# Side-chain swaps in a minibinder for Meloidogyne Protein Abitram

The target was Protein Abitram from Meloidogyne: MNPPIYPSYIERTFNSFTLVNNPGIRYLKHPTGVIILTLSSDHELIKNKETLKIVSINWNIPGKKKNGEKDRSKLEVNGKGKKGGLQLMPDTRICIIKDDNGCEYTIRAGLKAILLEVNSERLNNNPNLIVDAVDNHGFVAILIVPNSS

The starting minibinder had this sequence: MTLEEQMRALFARMLRDGMKFVIFKASLTLIVYLHRRRTGRPLTPEERRLKAELLRMAAAENERMEREQ

Co-folded model of the target and the binder:
Amino acid sequence: MNPPIYPSYIERTFNSFTLVNNPGIRYLKHPTGVIILTLSSDHELIKNKETLKIVSINWNIPGKKKNGEKDRSKLEVNGKGKKGGLQLMPDTRICIIKDDNGCEYTIRAGLKAILLEVNSERLNNNPNLIVDAVDNHGFVAILIVPNSS
Amino acid sequence: MTLEEQMRALFARMLRDGMKFVIFKASLTLIVYLHRRRTGRPLTPEERRLKAELLRMAAAENERMEREQ
């Protein structure tokens, strides 16, 4: 019997959704509460990918004066006390994308979650992956939400 | 199973099933998160090293498979 070429069972259990308050962003959620955040086909950068190039992605988000936000690409150095991630509110910025015309695009969480990791290693090396490989190597971030039923 | 055994088992599954890198990375992140939540402790240096190694190998494997298409 030939082994089938299927997505993993884990991949089949992710459910895709979008949020009205965060247009241009797609979420892939596992029942455990893990979420992969990507650009959606509605995002301006995706719609214009034939004419725009991404030159940089900035993960170092300035915070409020007293409680400055950290560089998202350097999360979880210790893990103890912070549960290994950064608390996100719907309007919390994850990164800022700059195109070759100097236009900036802010990526926001869109929901209450914990930011576990960002895809900075790959996207800093090749920013255009964020539009060219949106469903794999170009994902933006890994989040987790508390178990909700 | 130890965390190292779980991470290696996930990587073996990734190779067997042809799992996308993003799914492997999300799954690995979940395993690590749950382990830290249960134990209340940071990863050991060995666990950190193995996690980094498996991520590099998974990315390379995915890129290799894409080139062979």
């Amino acid at each position: 019997m030939n082994p089938p070429i299927y997505p993993s069972y884990i991949e089949r259990t992710f459910n895709s959704f979008t949020l009205v308050n965060n247009p241009g962003i797609r979420y892939l959620k596992h029942p455990t509460g893990v979420i992969i955040l990507t650009l959606s086909s509605d995002h301006e950068l995706i719609k214009n990918k034939e004419t725009l190039k991404i030159v940089s992605i900035n993960w170092n988000i300035p915070g409020k004066k007293k409680n400055g936000e950290k560089d998202r690409s350097k999360l979880e150095v210790n893990g103890k006390g912070k549960k290994g991630g950064l608390q996100l509110m719907p309007d919390t910025r994850i990164c800022i994308i700059k195109d070759d015309n100097g236009c900036e695009y802010t990526i926001r969480a869109g929901l209450k979650a914990i930011l576990l990791e960002v895809n900075s290693e790959r996207l800093n090396n090749n920013p255009n992956l964020i539009v060219d490989a949106v469903d794999n190597h170009g994902f933006v971030a890994i989040l987790i939400v508390p178990n909700s039923s | 199973m130890t965390l190292e055994e779980q991470m290696r088992a996930l990587f073996a599954r990734m190779l067997r099933d042809g799992m996308k890198f993003v799914i492997f990375k999300a799954s690995l992140t979940l395993i690590v998160y749950l382990h830290r939540r249960r134990t209340g402790r940071p990863l050991t240096p060995e666990e950190r090293r193995l996690k980094a190694e498996l991520l590099r190998m998974a990315a390379a494997e995915n890129e290799r498979m894409e080139r062979e298409q």

All structures and binding outcomes here were computed, and none was measured.

## Helix 2 and the surface around the target's I36 and N136

The first mutant carried A26->D in helix 2 of the binder, and predicted affinity decreased sharply. The alanine had rested against the target's I36, whereas the mutant could not be placed reliably on the target. Burying a carboxylate beside a hydrophobic side chain was probably too costly.

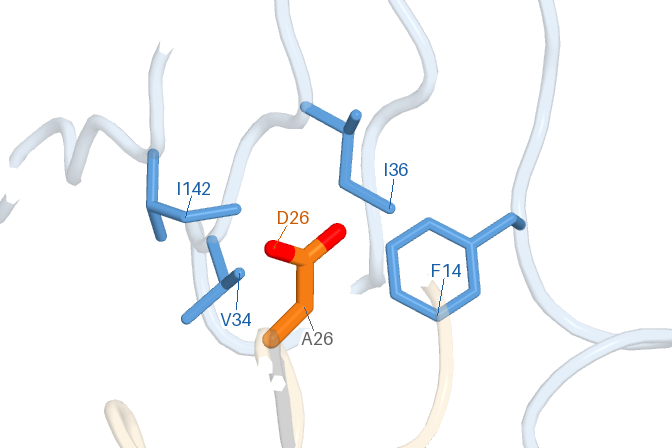
A26->D is laid onto the earlier design's pose near the target's F14, V34, I36 and I142, with the old side chain gray, the new one orange and target residues blue. These views use one predicted model apiece and draw its polar contacts as dashes; some don't hold up in repeat predictions, and the text doesn't count them.

F21->L, in the same helix, scored far below the starting design. The phenylalanine had lain against the target's R122, H137 and F139, and its backbone had hydrogen-bonded to N136. Leucine only grazed this patch and lost the bond, suggesting that a branched side chain fitted less well than a flat ring.

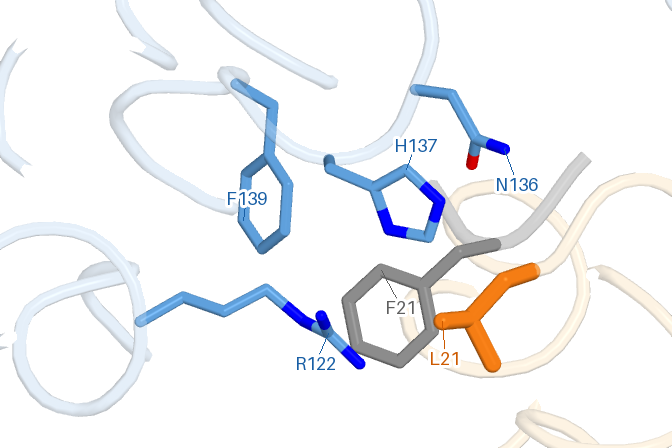
F21->L is shown with the target's R122, N136, H137 and F139.

F21->N was also predicted to diminish binding greatly. Asparagine kept the backbone bond to the target's N136 and the contact with H137, but not those with R122 and F139. Preserving that bond was evidently not sufficient.

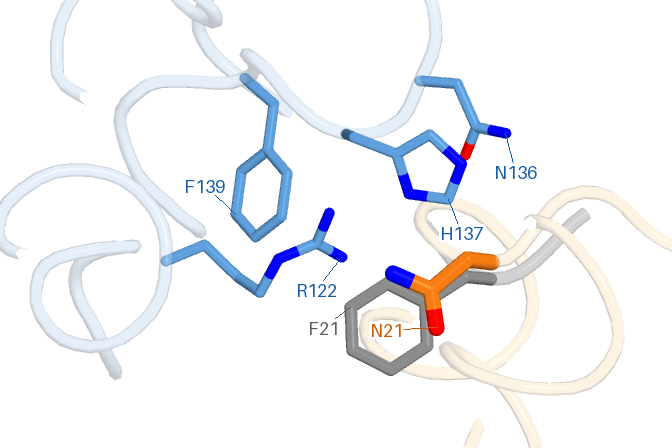
F21->N is shown beside the target's R122, N136, H137 and F139.

A mutant combining V22->L, T29->I and K51->M was far inferior by the score. Like valine, L22 touched the target's I36, N136 and F139, but it lacked the backbone bond to N136. I29 kept the threonine's packing and added the target's V77, yet could not hydrogen-bond to E117. In helix 3, M51 traded salt bridges to the target's E76 and E117 for contact with N78. The lost polar pairings may have mattered, although no single swap could be blamed.

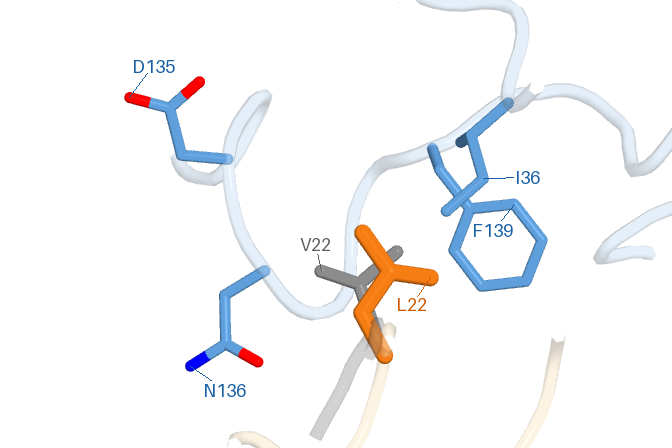
V22->L is shown with the target's I36, D135, N136 and F139.

## Contacts with the target's E76 and R122

With D17->Q, F21->S and R36->Y together, predicted affinity was essentially unchanged. Q17 in helix 1 made a new contact with the target's I10, and Y36 in helix 2 lay against N78 and G79 where arginine had paired with E76. S21 gave up the ring's packing but held the target's N136 through both the backbone bond and an added hydrogen bond. The ring was therefore dispensable in this combination, perhaps because the new contacts compensated. The starting design remained the running best.

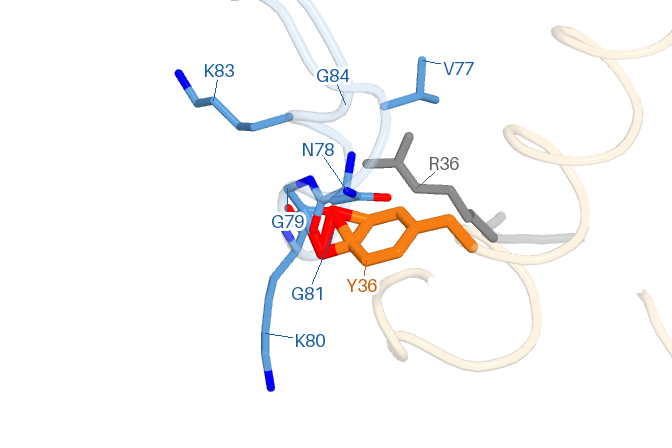
R36->Y is shown near the target's V77, N78, G79 and K80.

E63->M in helix 3 scored level with the running best and was not kept. A salt bridge to the target's R122 gave way to contact with H137, so that charge pair seemed replaceable.

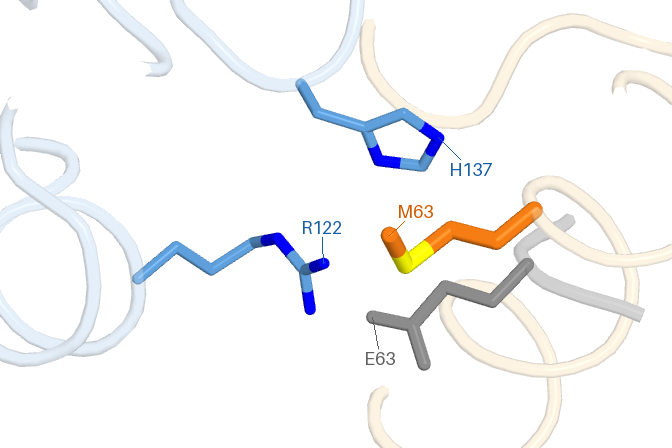
E63->M is shown with the target's R122 and H137.

## Helix 2 and the neighbourhood of the target's H30 and I36

V22->I decreased predicted affinity. Isoleucine retained the valine's contacts with the target's I36, N136 and F139, including the backbone bond, and also reached D135. These contacts did not explain the decline.

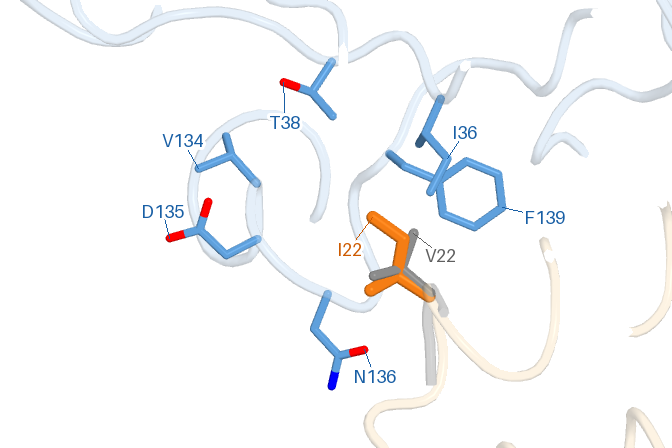
V22->I is shown among the target's I36, D135, N136 and F139.

The mutant with F21->A, A26->E and R36->L scored far below the running best, and no dependable binding arrangement emerged. The swaps removed the ring that had met the target's R122, H137 and F139, put a charge where alanine had met I36, and eliminated the arginine paired with E76. The result echoed A26->D, but the causes could not be separated.

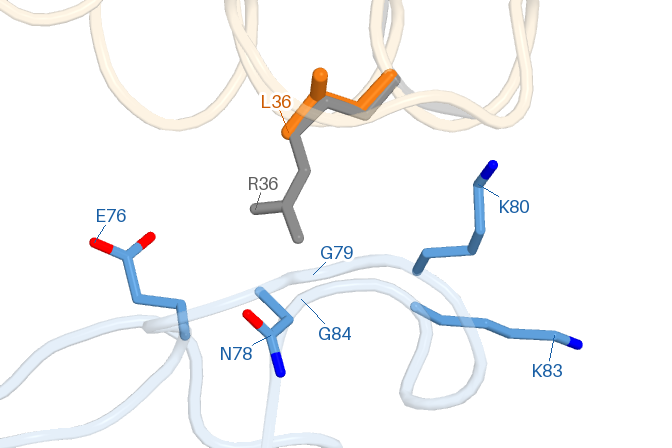
R36->L is laid onto the earlier design's pose near the target's E76, N78, G79 and K80.

I23->D was predicted to boost binding, and this mutant became the running best. Isoleucine had leaned on the target's E11 and F14, whereas aspartate hydrogen-bonded to H30 and the binder settled into a different position. The binder's A26 moved from the target's I36 to H30, K25 reached I142, and Y33 met G84. A short hydrogen-bond acceptor apparently suited the histidine, although the repositioning may have contributed as well.

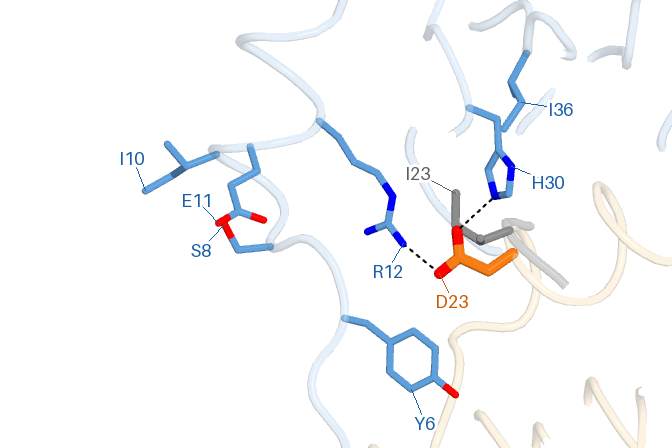
I23->D is shown with the target's I10, E11, H30 and I36.

Adding K20->R, D23->E and P42->G gave a mutant that was inferior by the score. In the loop before helix 2, R20 touched the target's N136 as lysine had, while G42 in the next loop only brushed G79 and G81, where proline had made no lasting contact. E23 lay against the target's I10 and F14 and lost the bond to H30. The longer acid may have been unable to adopt the aspartate's geometry, but it was not tested alone.

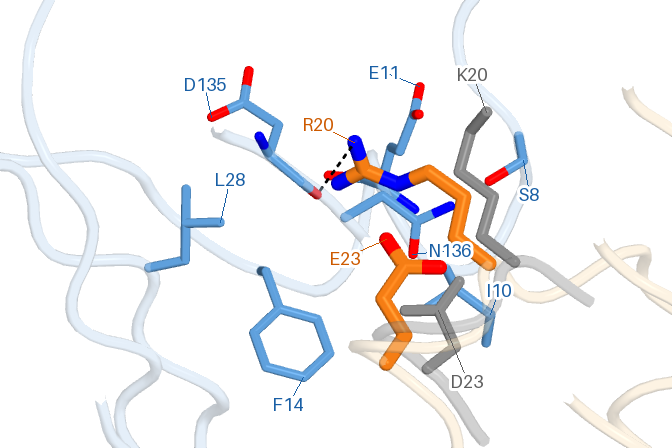
D23->E and K20->R are shown near the target's I10, F14, D135 and N136.

Predicted affinity decreased steeply with M19->D, A26->K and R41->K. The loop positions offered little: M19 had only grazed the target's Y6, and D19, R41 and K41 had no persistent partner. K26 extended beyond the alanine's contact with the target's H30 to the hydrophobic V34 and I36. The binder moved, and its D23 lost the bond to H30. Lysine was the likeliest cause, since every charged residue tried at position 26 came with a large predicted loss.

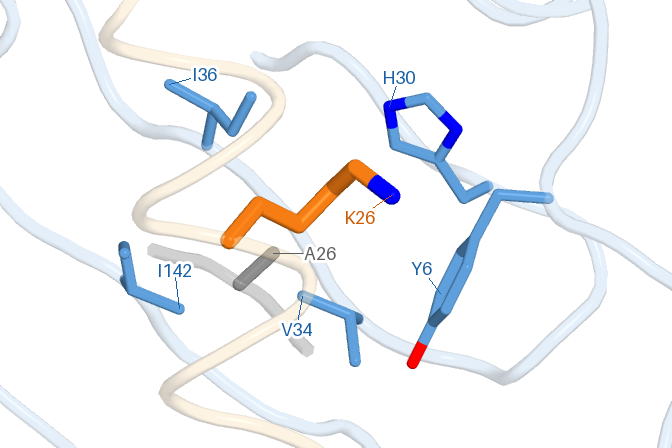
A26->K is shown with the target's H30, V34, I36 and I142.

V22->I, now made alongside D23, scored above the running best and was carried forward. As before, isoleucine added the target's D135 to the valine's contacts. This time, however, the binder's K20 also met the target's Y9, D23 hydrogen-bonded to Y9, and A26 regained I36. The same swap had thus given opposite outcomes, probably because the position adopted with D23 accommodated the extra bulk.

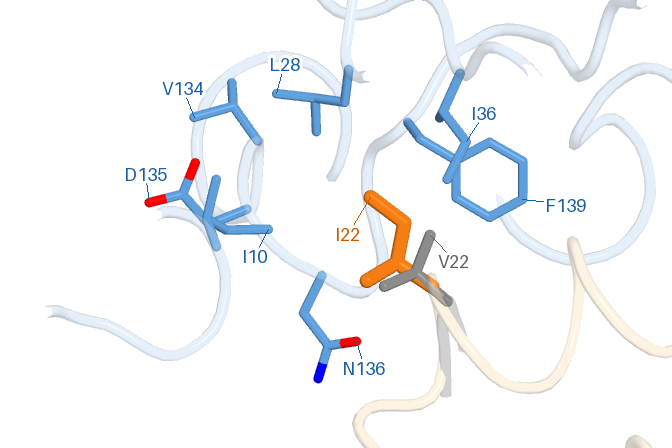
V22->I is shown with the target's I10, I36, D135, N136 and F139.

## Helix 1 and the connecting loops

M19->L left predicted affinity about where it was. Both loop residues made only glancing contact with the target's Y9, so there was presumably little to gain or lose.

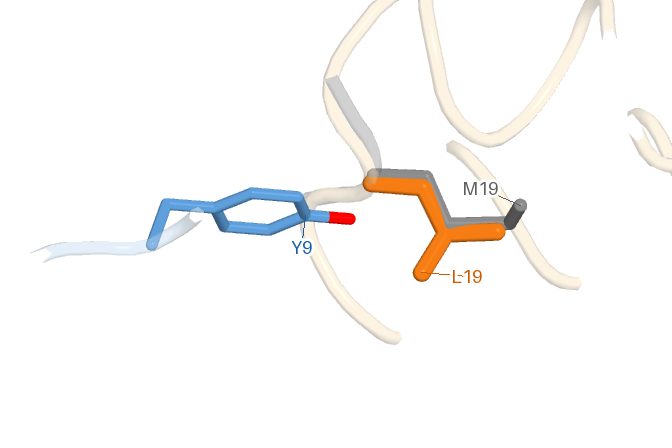
M19->L is shown beside the target's Y9.

Q6->E, F11->Y and G18->R together scored on a par with the running best. Positions 6 and 11 in helix 1 had no regular target partner before or after, and R18 in the loop skimmed the target's Y9 much as glycine had.

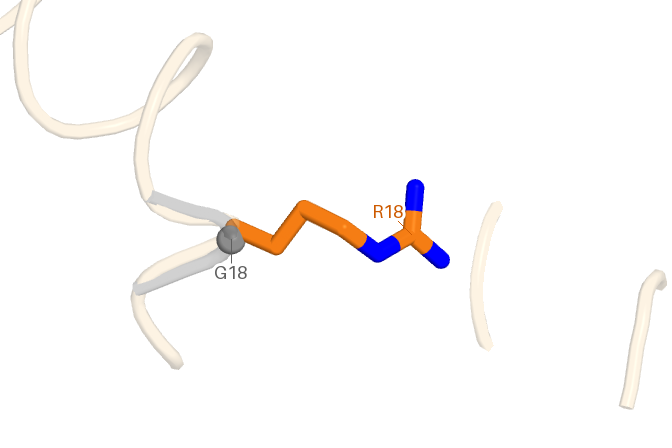
G18->R is shown with no target residue close enough to be drawn.

L43->R, in the loop after helix 2, was neither superior nor inferior by the score. Arginine kept the leucine's contact with the target's E76 and added a salt bridge. Such a pair may have gained little over each partner's interactions with water.

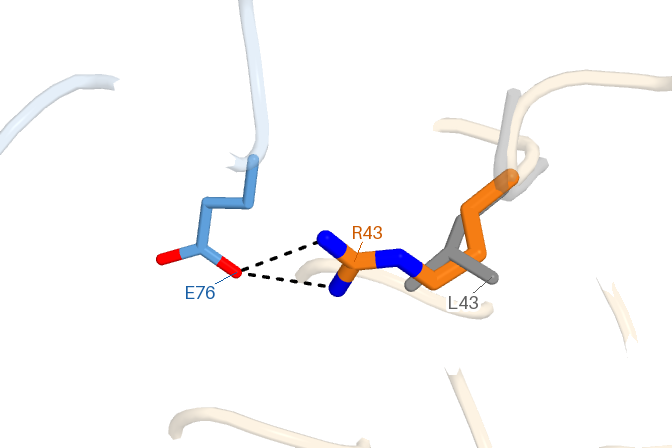
L43->R is shown with the target's E76.

L43->Y likewise made no appreciable difference to predicted binding. Tyrosine lost steady contact with the target's E76, which suggested that this loop position contributed little. None of these swaps was kept.

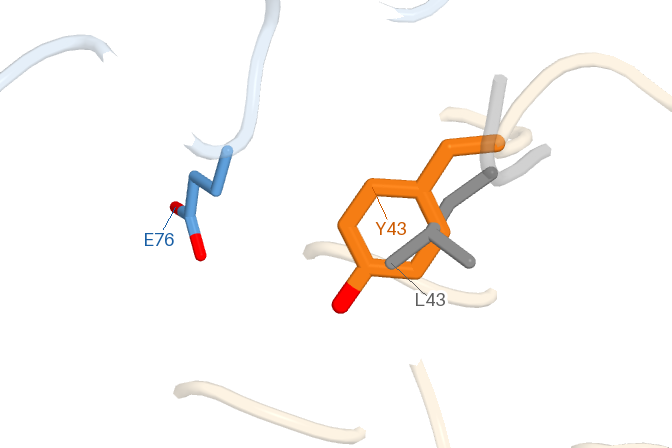
L43->Y is shown near the target's E76.

## The surface around the target's F139

I22->N was predicted to diminish binding severely. Asparagine still touched the target's I36, N136 and F139, kept the backbone bond to N136, and formed a hydrogen bond to the backbone of D135. However, the binder's K20 and D23 lost their hold on the target's Y9. The new bond probably could not repay the cost of placing an amide against I36 and F139.

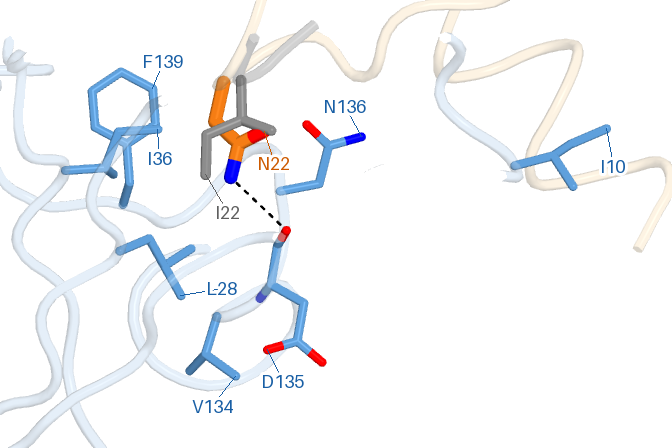
I22->N is shown among the target's I36, D135, N136 and F139.

With I22->L, K25->F and N62->S, predicted affinity increased, and the mutant became the running best. L22 kept the isoleucine's contacts and backbone bond while extending to the target's I10 and F14. F25 surrendered the lysine's salt bridge but lay against the target's E117, F139 and I142. In helix 3, S62 kept the hydrogen bond to the target's N136 and dropped the contact with H137. Elsewhere, the binder's R56 paired with the target's E121, while T29 and E66 lost hydrogen bonds to E117 and H137, respectively. Broader hydrophobic burial was a plausible explanation, but no swap could be credited individually.

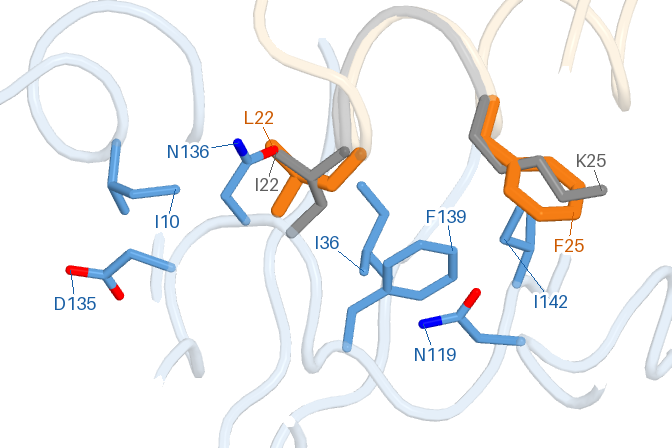
I22->L and K25->F are shown with the target's I10, I36, N136, F139 and I142.

## The interface as a whole

That mutant was the best overall, scoring far above the start with a confidently predicted interface. It differed by V22->L, I23->D, K25->F and N62->S.

Its sequence was: MTLEEQMRALFARMLRDGMKFLDFFASLTLIVYLHRRRTGRPLTPEERRLKAELLRMAAAESERMEREQ

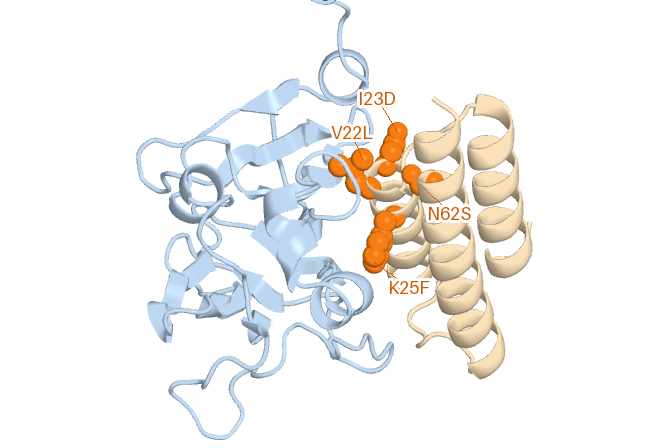
The whole final complex is shown with the target pale blue, the binder pale orange and the side chains that differ from the start as orange spheres.

The predictions favored an interface carried by helix 2. Binder position 22 called for an aliphatic side chain against the target's I36 and F139, with its backbone bonded to N136, and larger residues there accompanied gains only once D23 was present. Position 23 favored aspartate, hydrogen-bonded to the target's H30 and Y9. Alanine was preferred at 26, and phenylalanine was the safest choice at 21, although serine was tolerated there in combination. In the best design, F25, T29 and Y33 covered the target's F139, I142, L116 and I144, while helix 3 supplied polar contacts.

The swaps to avoid, by these predictions, were a charge at 26, asparagine at 22, and leucine or asparagine at 21. Those tried at 6, 11, 18, 19, 43 and 63 brought no predicted gain, even when a salt bridge was added.